A nanobody against the zinc transporter subunit ZnuC

The site on ZnuC, the ATP-binding protein of a zinc ABC transporter from Actinomycetes, poses a problem of mixed chemistry. Tryptophans and aliphatic side chains lie near charged residues and loop backbone, so a partner must cover nonpolar surface without leaving polar groups unsatisfied. Every structure and binding effect described here is inferred by computation, and none has been measured.

The target sequence is: MTSSETPVLGLSGAAFGYDGNPVVSGVDLTVSRGEVVAVLGPNGSGKTTLVTGLLGLSEHLGGQVEILGTPLARLTDRTRLGYVPQRHTLGGGVRSTVSEVVATGLLASRPWWRPAGHTDRAAVERALDAVGLADRARFDVATLSGGQQRRVLIARALVAGPEVIVMDEPTAGVDRASQGVLAGVLQRLGRGGTTMLVVTHELAALRGVVDRIVEIDTGHVTFDGTPQAYADHQGEQARSVGRGAA

The starting nanobody is: QVQLVESVGGLVQPGDSLRLSCAASGPTSGIIRIAWFRQVPGKEREFVSHINLLGSTYYADSVEGRFTISRDSAKRTVYLQMNTLAPEDTAAYYCAALVLIGDEYYLFYEYNSWGQGTLVTVSS

Backbone model:
Amino acid sequence: MTSSETPVLGLSGAAFGYDGNPVVSGVDLTVSRGEVVAVLGPNGSGKTTLVTGLLGLSEHLGGQVEILGTPLARLTDRTRLGYVPQRHTLGGGVRSTVSEVVATGLLASRPWWRPAGHTDRAAVERALDAVGLADRARFDVATLSGGQQRRVLIARALVAGPEVIVMDEPTAGVDRASQGVLAGVLQRLGRGGTTMLVVTHELAALRGVVDRIVEIDTGHVTFDGTPQAYADHQGEQARSVGRGAA
Amino acid sequence: QVQLVESVGGLVQPGDSLRLSCAASGPTSGIIRIAWFRQVPGKEREFVSHINLLGSTYYADSVEGRFTISRDSAKRTVYLQMNTLAPEDTAAYYCAALVLIGDEYYLFYEYNSWGQGTLVTVSS
């Protein structure tokens, strides 16, 4: 027990879904400060609905959901939860610099008509440095590789200093060399104390990055433990399925 | 969505200066930048300048050094100071707000609010 006894993210019997129908339910999950948690599962498992529930985009149908002890429904400072989306698209032929895209992460906490102070500019610089893109700040985002654009989105999520960052498939669609750079960025962020919840269907790119794996299947948590314990769990399941299937 | 109103443009002579203003009213949440565009009839609308949420300014090559964009936060107004005007600057000038829209899974930026435009004519 170091600086905080309250979990950054606390779910107790949590349920989320659509039109009153739960897609994921009975979720017990606590995420401690500085923890890097992978939420693993195939499409249709409920992992996306869990993420959208935390973001307020799917219905909270039951149980308790808290960020630093504050119920999600009462959360007034939306910058406390950072989110890395799958896509970033500019319409109408818009060209945007890397620093401008990162700065959009400050919009919830500062209105446009307030001039940016040196604190805001420094936050953008720190976020870009954290993802290894400080030398690209003035570049047009469209000229960056897909892996670099993904790191711009991570910087955007960091810039307001959130309590936890939720990432949706951060390695999907990224070439293997770029996945290595991204994994290095995530590892450095985790070692620096950044709390992360990473939703993914693949773990290979995230080896050495995550502290904990939470598996969701058929709307329920089916595993929660260390990566080593998960490997053992997979071995036991493979033996069980192989005997039953044969 | 924010409403934008440009000042009255004008007819000027080559070498003259003119300042356009873009007054904003209504909600400003999600605004990333306010920009000036111009359009000559029969041609595509062309970027002129913008000022973004960090206060950074950007200019098309054709106007850099002659035009200056600025923001007055108290008056909720963005200005375009146009110096050393030439006949090729004749156009309808529009201000526009670039806004972050879309959902949490699909970020989408769009110029979704435009002024009605104001005509600037530089005699030839």
């Amino acid at each position: 027990m170091t600086s905080s006894e309250t979990p950054v993210l606390g779910l107790s019997g949590a349920a989320f879904g659509y039109d009153g129908n739960p897609v994921v339910s009975g979720v017990d999950l606590t995420v401690s400060r500085g923890e890097v948690v992978a939420v693993l599962g195939p499409n249709g498992s409920g992992k996306t609905t869990l993420v959208t529930g935390l973001l307020g985009l799917s219905e909270h149908l039951g149980g308790q959901v808290e960020i630093l002890g504050t119920p999600l429904a009462r959360l007034t400072d939306r910058t406390r939860l950072g989110y890395v989306p799958q896509r970033h698209t500019l319409g109408g032929g818009v060209r945007s610099t890397v620093s401008e895209v990162v700065a959009t992460g400050l919009l919830a906490s500062r209105p446009w008509w307030r001039p940016a102070g040196h604190t805001d500019r420094a936050a953008v610089e720190r976020a870009l440095d954290a993802v290894g893109l400080a030398d690209r700040a003035r570049f047009d985002v469209a000229t960056l590789s897909g892996g670099q654009q993904r790191r711009v989105l991570i910087a955007r999520a960091l810039v307001a200093g959130p309590e936890v960052i939720v990432m949706d498939e951060p390695t999907a669609g990224v070439d293997r060399a770029s996945q290595g750079v991204l994994a290095g960025v995530l590892q450095r962020l985790g070692r620096g104390g950044t709390t992360m919840l990473v939703v993914t269907h693949e773990l290979a790119a995230l080896r050495g990055v995550v502290d904990r794996i939470v598996e969701i299947d058929t709307g329920h948590v089916t595993f929660d433990g260390t990566p080593q314990a998960y490997a053992d769990h997979q071995g036991e399941q493979a033996r069980s399925v192989g005997r039953g299937a044969a | 969505q924010v409403q934008l109103v440009e000042s009255v443009g004008g007819l000027v002579q080559p070498g003259d200066s003119l300042r356009l203003s873009c007054a904003a009213s209504g909600p400003t949440s999600g605004i990333i930048r306010i920009a000036w565009f111009r359009q000559v009839p029969g041609k595509e609308r062309e970027f002129v300048s913008h000022i973004n949420l960090l206060g950074s300014t950007y200019y098309a090559d054709s106007v850099e050094g002659r035009f200056t964009i600025s923001r007055d936060s108290a008056k909720r107004t963005v200005y375009l100071q146009m110096n050393t005007l030439a006949p090729e600057d004749t156009a309808a000038y529009y201000c526009a707000a670039l806004v972050l829209i879309g959902d949490e899974y699909y970020l989408f930026y769009e110029y979704n609010s435009w002024g009605q435009g104001t005509l600037v004519t530089v005699s030839s």

Both chains are numbered sequentially, without an antibody numbering scheme. Every substitution is in the binder, and each design is made from and compared with the baseline, the best design so far. At the start, CDR1, CDR2 and framework residues gather around the target's Trp112 and Trp113, while CDR3 extends toward its Tyr83 and Thr89.

With arginine 33 to glutamine and isoleucine 51 to glycine, predicted affinity decreases sharply. Arg33, in CDR1, forms a salt bridge with target Glu100 and a hydrogen bond to the backbone of target Arg95; neutral glutamine keeps neither. In CDR2, Ile51 rests against target Trp112, which glycine hardly reaches. Either loss could account for the result.

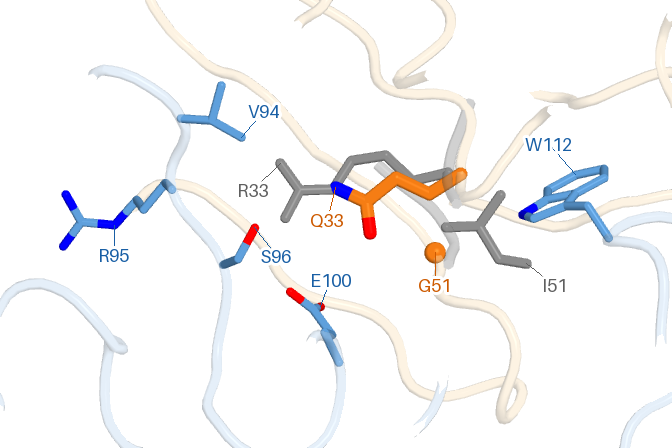
Arginine 33 to glutamine and isoleucine 51 to glycine near target Arg95, Glu100 and Trp112, with old side chains gray, new ones orange and target residues blue. These views use one predicted model apiece and draw its polar contacts as dashes; some don't hold up in repeat predictions, and the text doesn't count them.

Asparagine 52 to serine and leucine 54 to phenylalanine, both in CDR2, make the design far less likely to bind, by the model. Asn52 only grazes the target, whereas Leu54 lies against its Ala103 and Val124. An aromatic ring may be too bulky there, but the new complex has no reliable geometry to inspect.

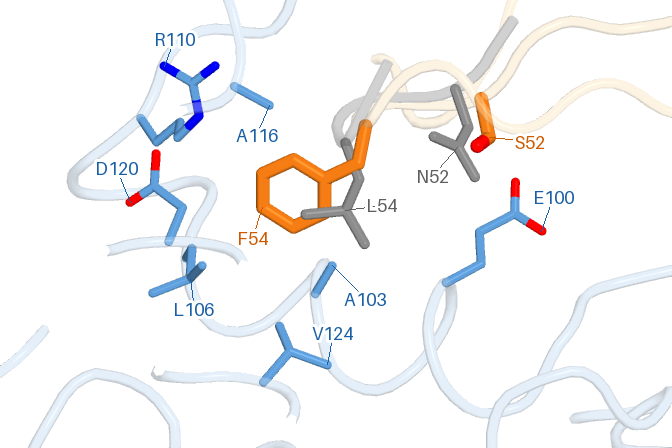
Asparagine 52 to serine and leucine 54 to phenylalanine, with target Glu100, Ala103 and Val124.

In CDR3, leucine 100 to alanine and phenylalanine 108 to tyrosine leave predicted affinity essentially unchanged. Alanine gives up the contact with target Leu107, and either ring at 108 merely brushes target Thr89. The lost packing seems dispensable or compensated, and the baseline stays.

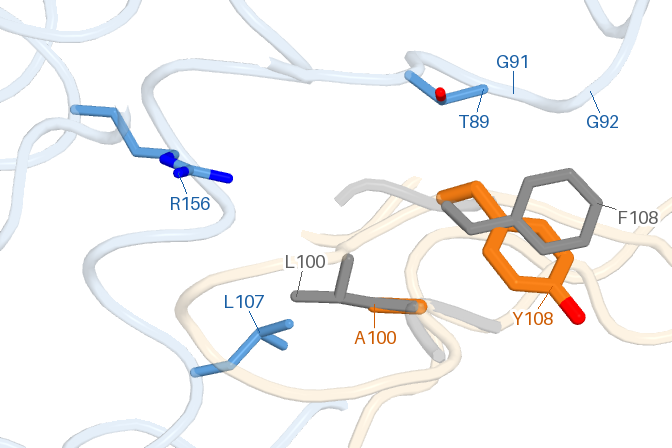
Leucine 100 to alanine and phenylalanine 108 to tyrosine, with target Thr89, Gly92 and Leu107.

The design with glycine 30 to histidine is expected to bind about as well as the baseline. This CDR1 glycine skims target Leu107 and histidine finds no lasting partner, suggesting a peripheral position.

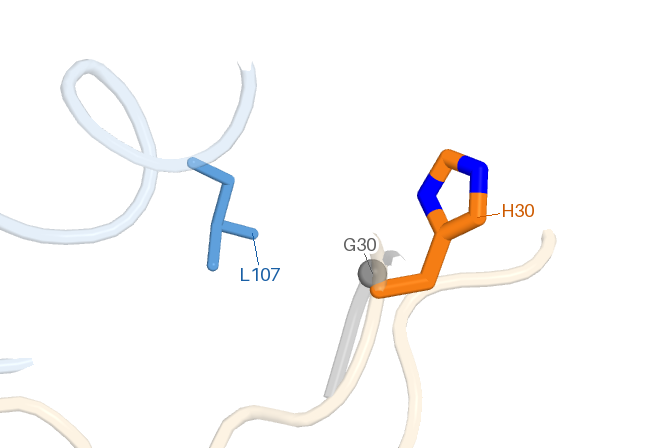
Glycine 30 to histidine, with target Leu107.

Tyrosine 109 to serine, in CDR3, leaves the modelled interface no better or worse. The ring's contact with target Thr104 gives way to a hydrogen bond between the backbones of Ser109 and target Gly93, apparently an even trade.

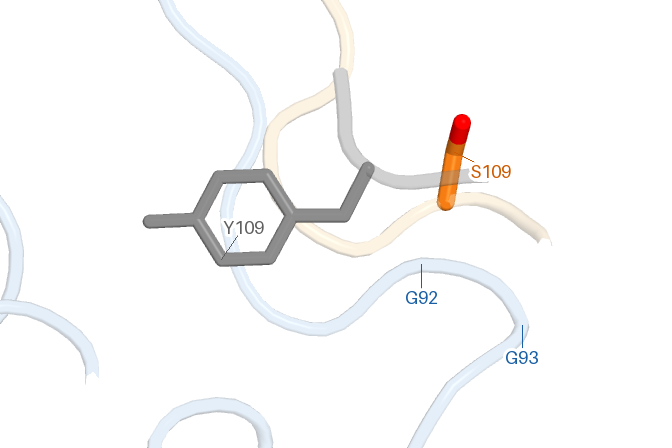
Tyrosine 109 to serine near target Gly92 and Gly93, with the old binder superimposed on the new pose.

After isoleucine 31 to glycine and arginine 33 to phenylalanine, the nanobody is predicted to bind much more weakly. This CDR1 pair removes both a side chain that touches target Trp112 and the charge that meets target Glu100. The model cannot place the binder with confidence, and the two effects cannot be separated.

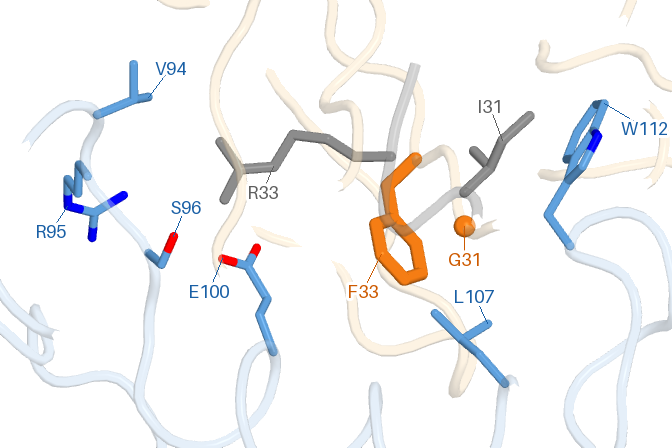
Isoleucine 31 to glycine and arginine 33 to phenylalanine, with target Arg95, Glu100 and Trp112.

Tyrosine 105 to glutamate makes little difference to predicted affinity. The CDR3 tyrosine lies across target Thr52, Leu57 and Tyr83; glutamate instead forms a salt bridge with target Arg87. The ion pair may just offset the lost packing, and the starting design remains the baseline.

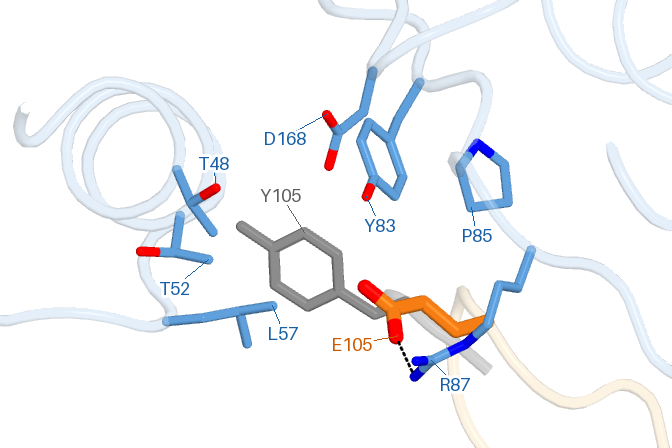
Tyrosine 105 to glutamate, with target Thr52, Leu57, Tyr83 and Arg87.

Isoleucine 32 to valine, in CDR1, gives what is expected to be a stronger binder, and this becomes the baseline. Shorter by one carbon, valine still meets target Glu100 and Thr104, though the backbone hydrogen bond to target Trp112 disappears. The binder's Asn52 gains a hydrogen bond to target Glu100, but that bond also appears in earlier designs that bring no improvement, so the contacts do not fully explain the gain.

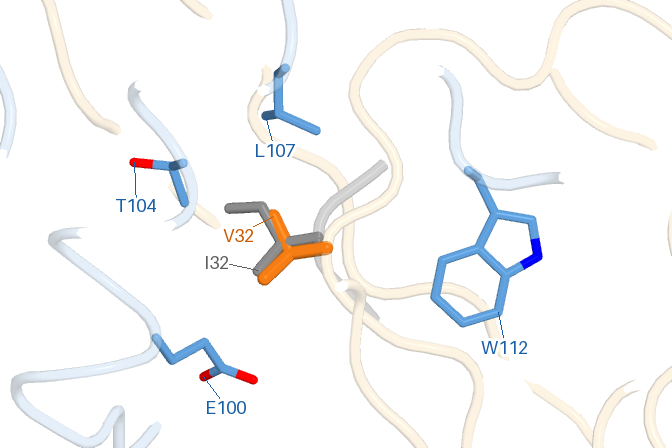
Isoleucine 32 to valine, with target Glu100, Thr104, Leu107 and Trp112.

With glycine 30 to alanine and leucine 53 to glutamine, the modelled interface deteriorates markedly. Leu53, in CDR2, sits among target Ala103, Leu107 and Trp112, and glutamine loses the leucine contact. Since position 30 tolerates histidine and alanine makes no stable contact there, the likelier cause is a polar amide in nonpolar surroundings.

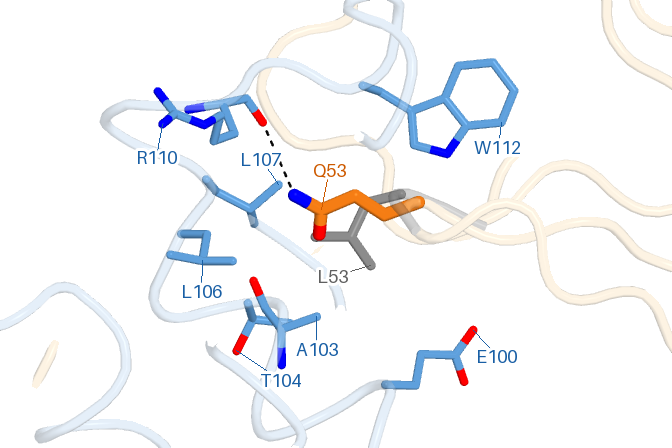
Leucine 53 to glutamine, with target Ala103, Leu107 and Trp112.

Isoleucine 51 to phenylalanine and tyrosine 105 to phenylalanine yield a design expected to be a weaker binder. Phe51 fails to keep isoleucine's contact with target Trp112, while the ring at 105 moves from target Tyr83 to Thr52 and Leu57. Position 105 accepts even glutamate, so suspicion falls mainly on 51.

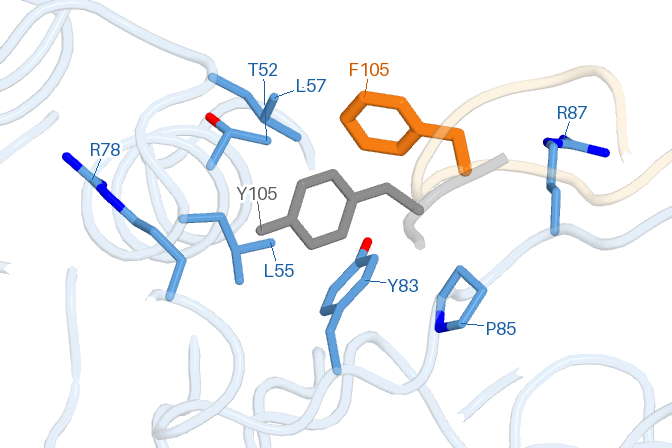
Tyrosine 105 to phenylalanine, with target Thr52, Leu57 and Tyr83.

When arginine 33 to threonine accompanies leucine 107 to glycine, predicted affinity decreases steeply. Short, neutral threonine retains neither the salt bridge to target Glu100 nor the bond to target Arg95. In CDR3, glycine hydrogen-bonds through its backbone to target His88, but loses leucine's packing against target His88 and Arg156 and its backbone bond to target Thr89. Both substitutions may contribute.

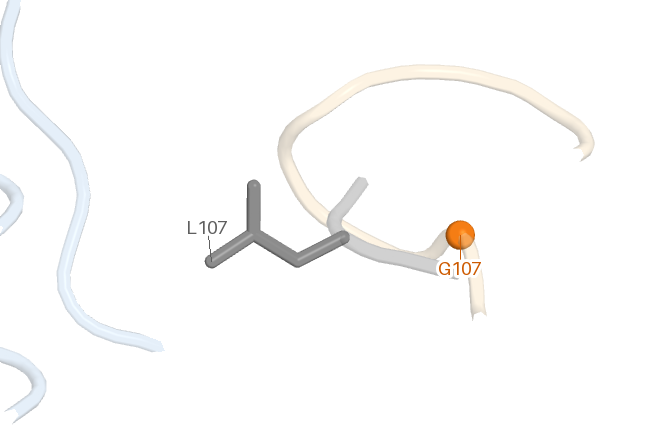
Leucine 107 to glycine, with the old binder superimposed on the new pose and no target residue near enough to draw.

The design carrying arginine 33 to asparagine and leucine 54 to phenylalanine is much less likely to bind, by the model. It again removes the charge facing target Glu100 and enlarges the side chain beside target Ala103 and Val124. No dependable pose emerges, as with the earlier design containing Phe54.

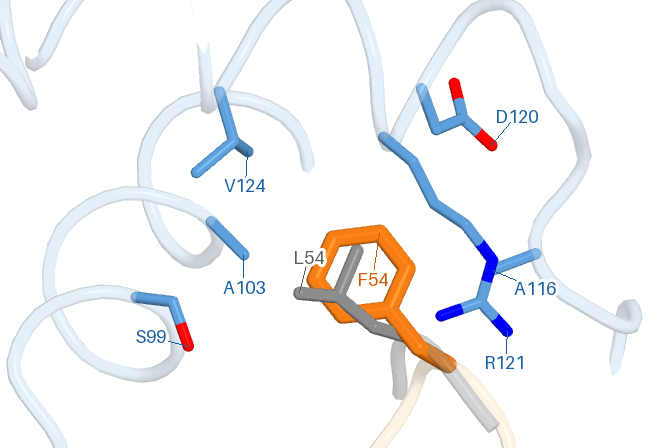
Leucine 54 to phenylalanine, with target Ala103, Arg121 and Val124.

With asparagine 52 to serine and tyrosine 58 to arginine, both in CDR2, the modelled interface improves, and the pair enters the baseline. Serine keeps the hydrogen bond to target Glu100 and also presses against that residue. Tyr58 has no persistent contact, whereas arginine lies along target Arg95 despite their like charges; the added contact may outweigh the repulsion. Neither substitution can be credited alone, but the tolerance of Ser52 here points to Phe54 as the problem in their earlier pairing.

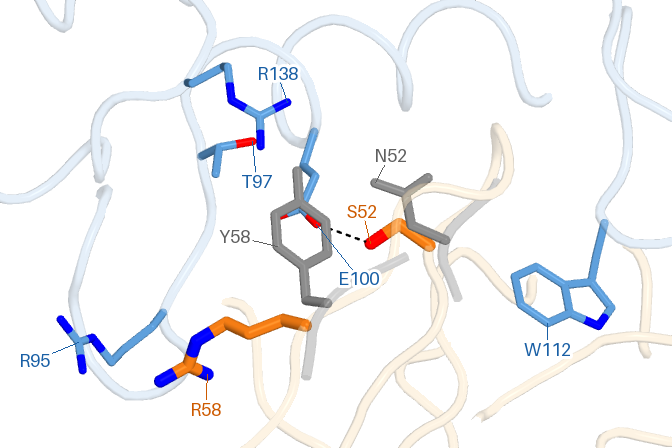
Asparagine 52 to serine and tyrosine 58 to arginine, with target Arg95 and Glu100.

Serine 29 to valine and isoleucine 51 to valine produce a nanobody predicted to bind far more weakly. Val29, in CDR1, loses serine's glancing contacts around target Pro111, while Val51 still reaches target Trp112. Hydrogen bonds from the binder's Thr28 to target Trp113 and from its Ser52 to target Glu100 vanish. These modest changes do not readily explain so large a decline.

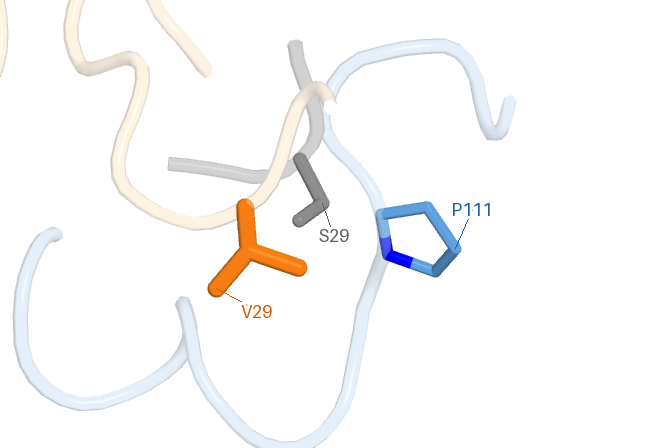
Serine 29 to valine, with target Pro111.

With arginine 33 to lysine and leucine 107 to asparagine, predicted affinity increases, and both are kept. Lysine preserves the salt bridge to target Glu100 and the hydrogen bonds to target Ser96 and the Arg95 backbone, and adds contact with target Val94. Asn107 hydrogen-bonds to target Thr89, which the baseline's leucine scarcely meets. Retaining the charge while adding a polar partner plausibly helps, though the share of each is unknown.

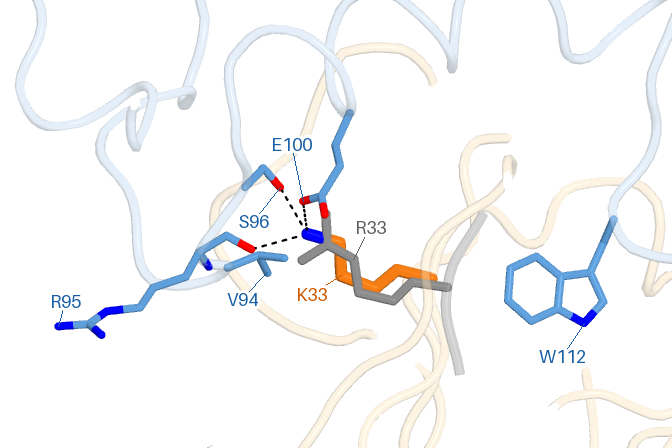
Arginine 33 to lysine, with target Val94, Arg95, Ser96 and Glu100.

This last design is the best overall. It carries Val32, Lys33, Ser52, Arg58 and Asn107, has a confidently modelled interface, and is predicted to bind far more tightly than the start.

Its sequence is: QVQLVESVGGLVQPGDSLRLSCAASGPTSGIVKIAWFRQVPGKEREFVSHISLLGSTRYADSVEGRFTISRDSAKRTVYLQMNTLAPEDTAAYYCAALVLIGDEYYNFYEYNSWGQGTLVTVSS

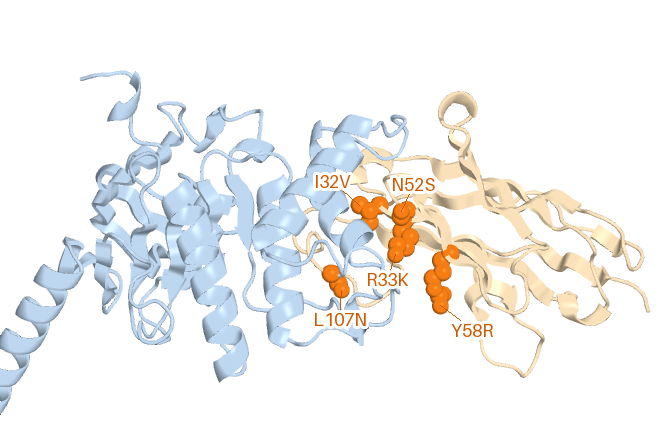
The final complex, with the target pale blue, the binder pale orange and the side chains that differ from the start as orange spheres.

The predictions favor a long, positively charged side chain at binder position 33 facing target Glu100, with small polar Ser52 nearby and Arg58 alongside target Arg95. They favor aliphatic side chains on the nonpolar surface: the binder's Ile31, Ile51 and Leu53 around target Trp112, its Val32 against target Thr104 and Leu107, and its Leu54 beside target Ala103. Framework Arg71, Ser73 and Arg76, never varied, cover target Trp113. In CDR3, Asn107 and the neighboring backbone supply hydrogen bonds to the target loop from Thr89 to Val94, while binder positions 30, 100, 105, 108 and 109 appear more permissive. The model argues against a neutral residue at 33, a polar one at 53, an aromatic ring at 54 and replacing Ile51, although each of these cautions rests on paired substitutions.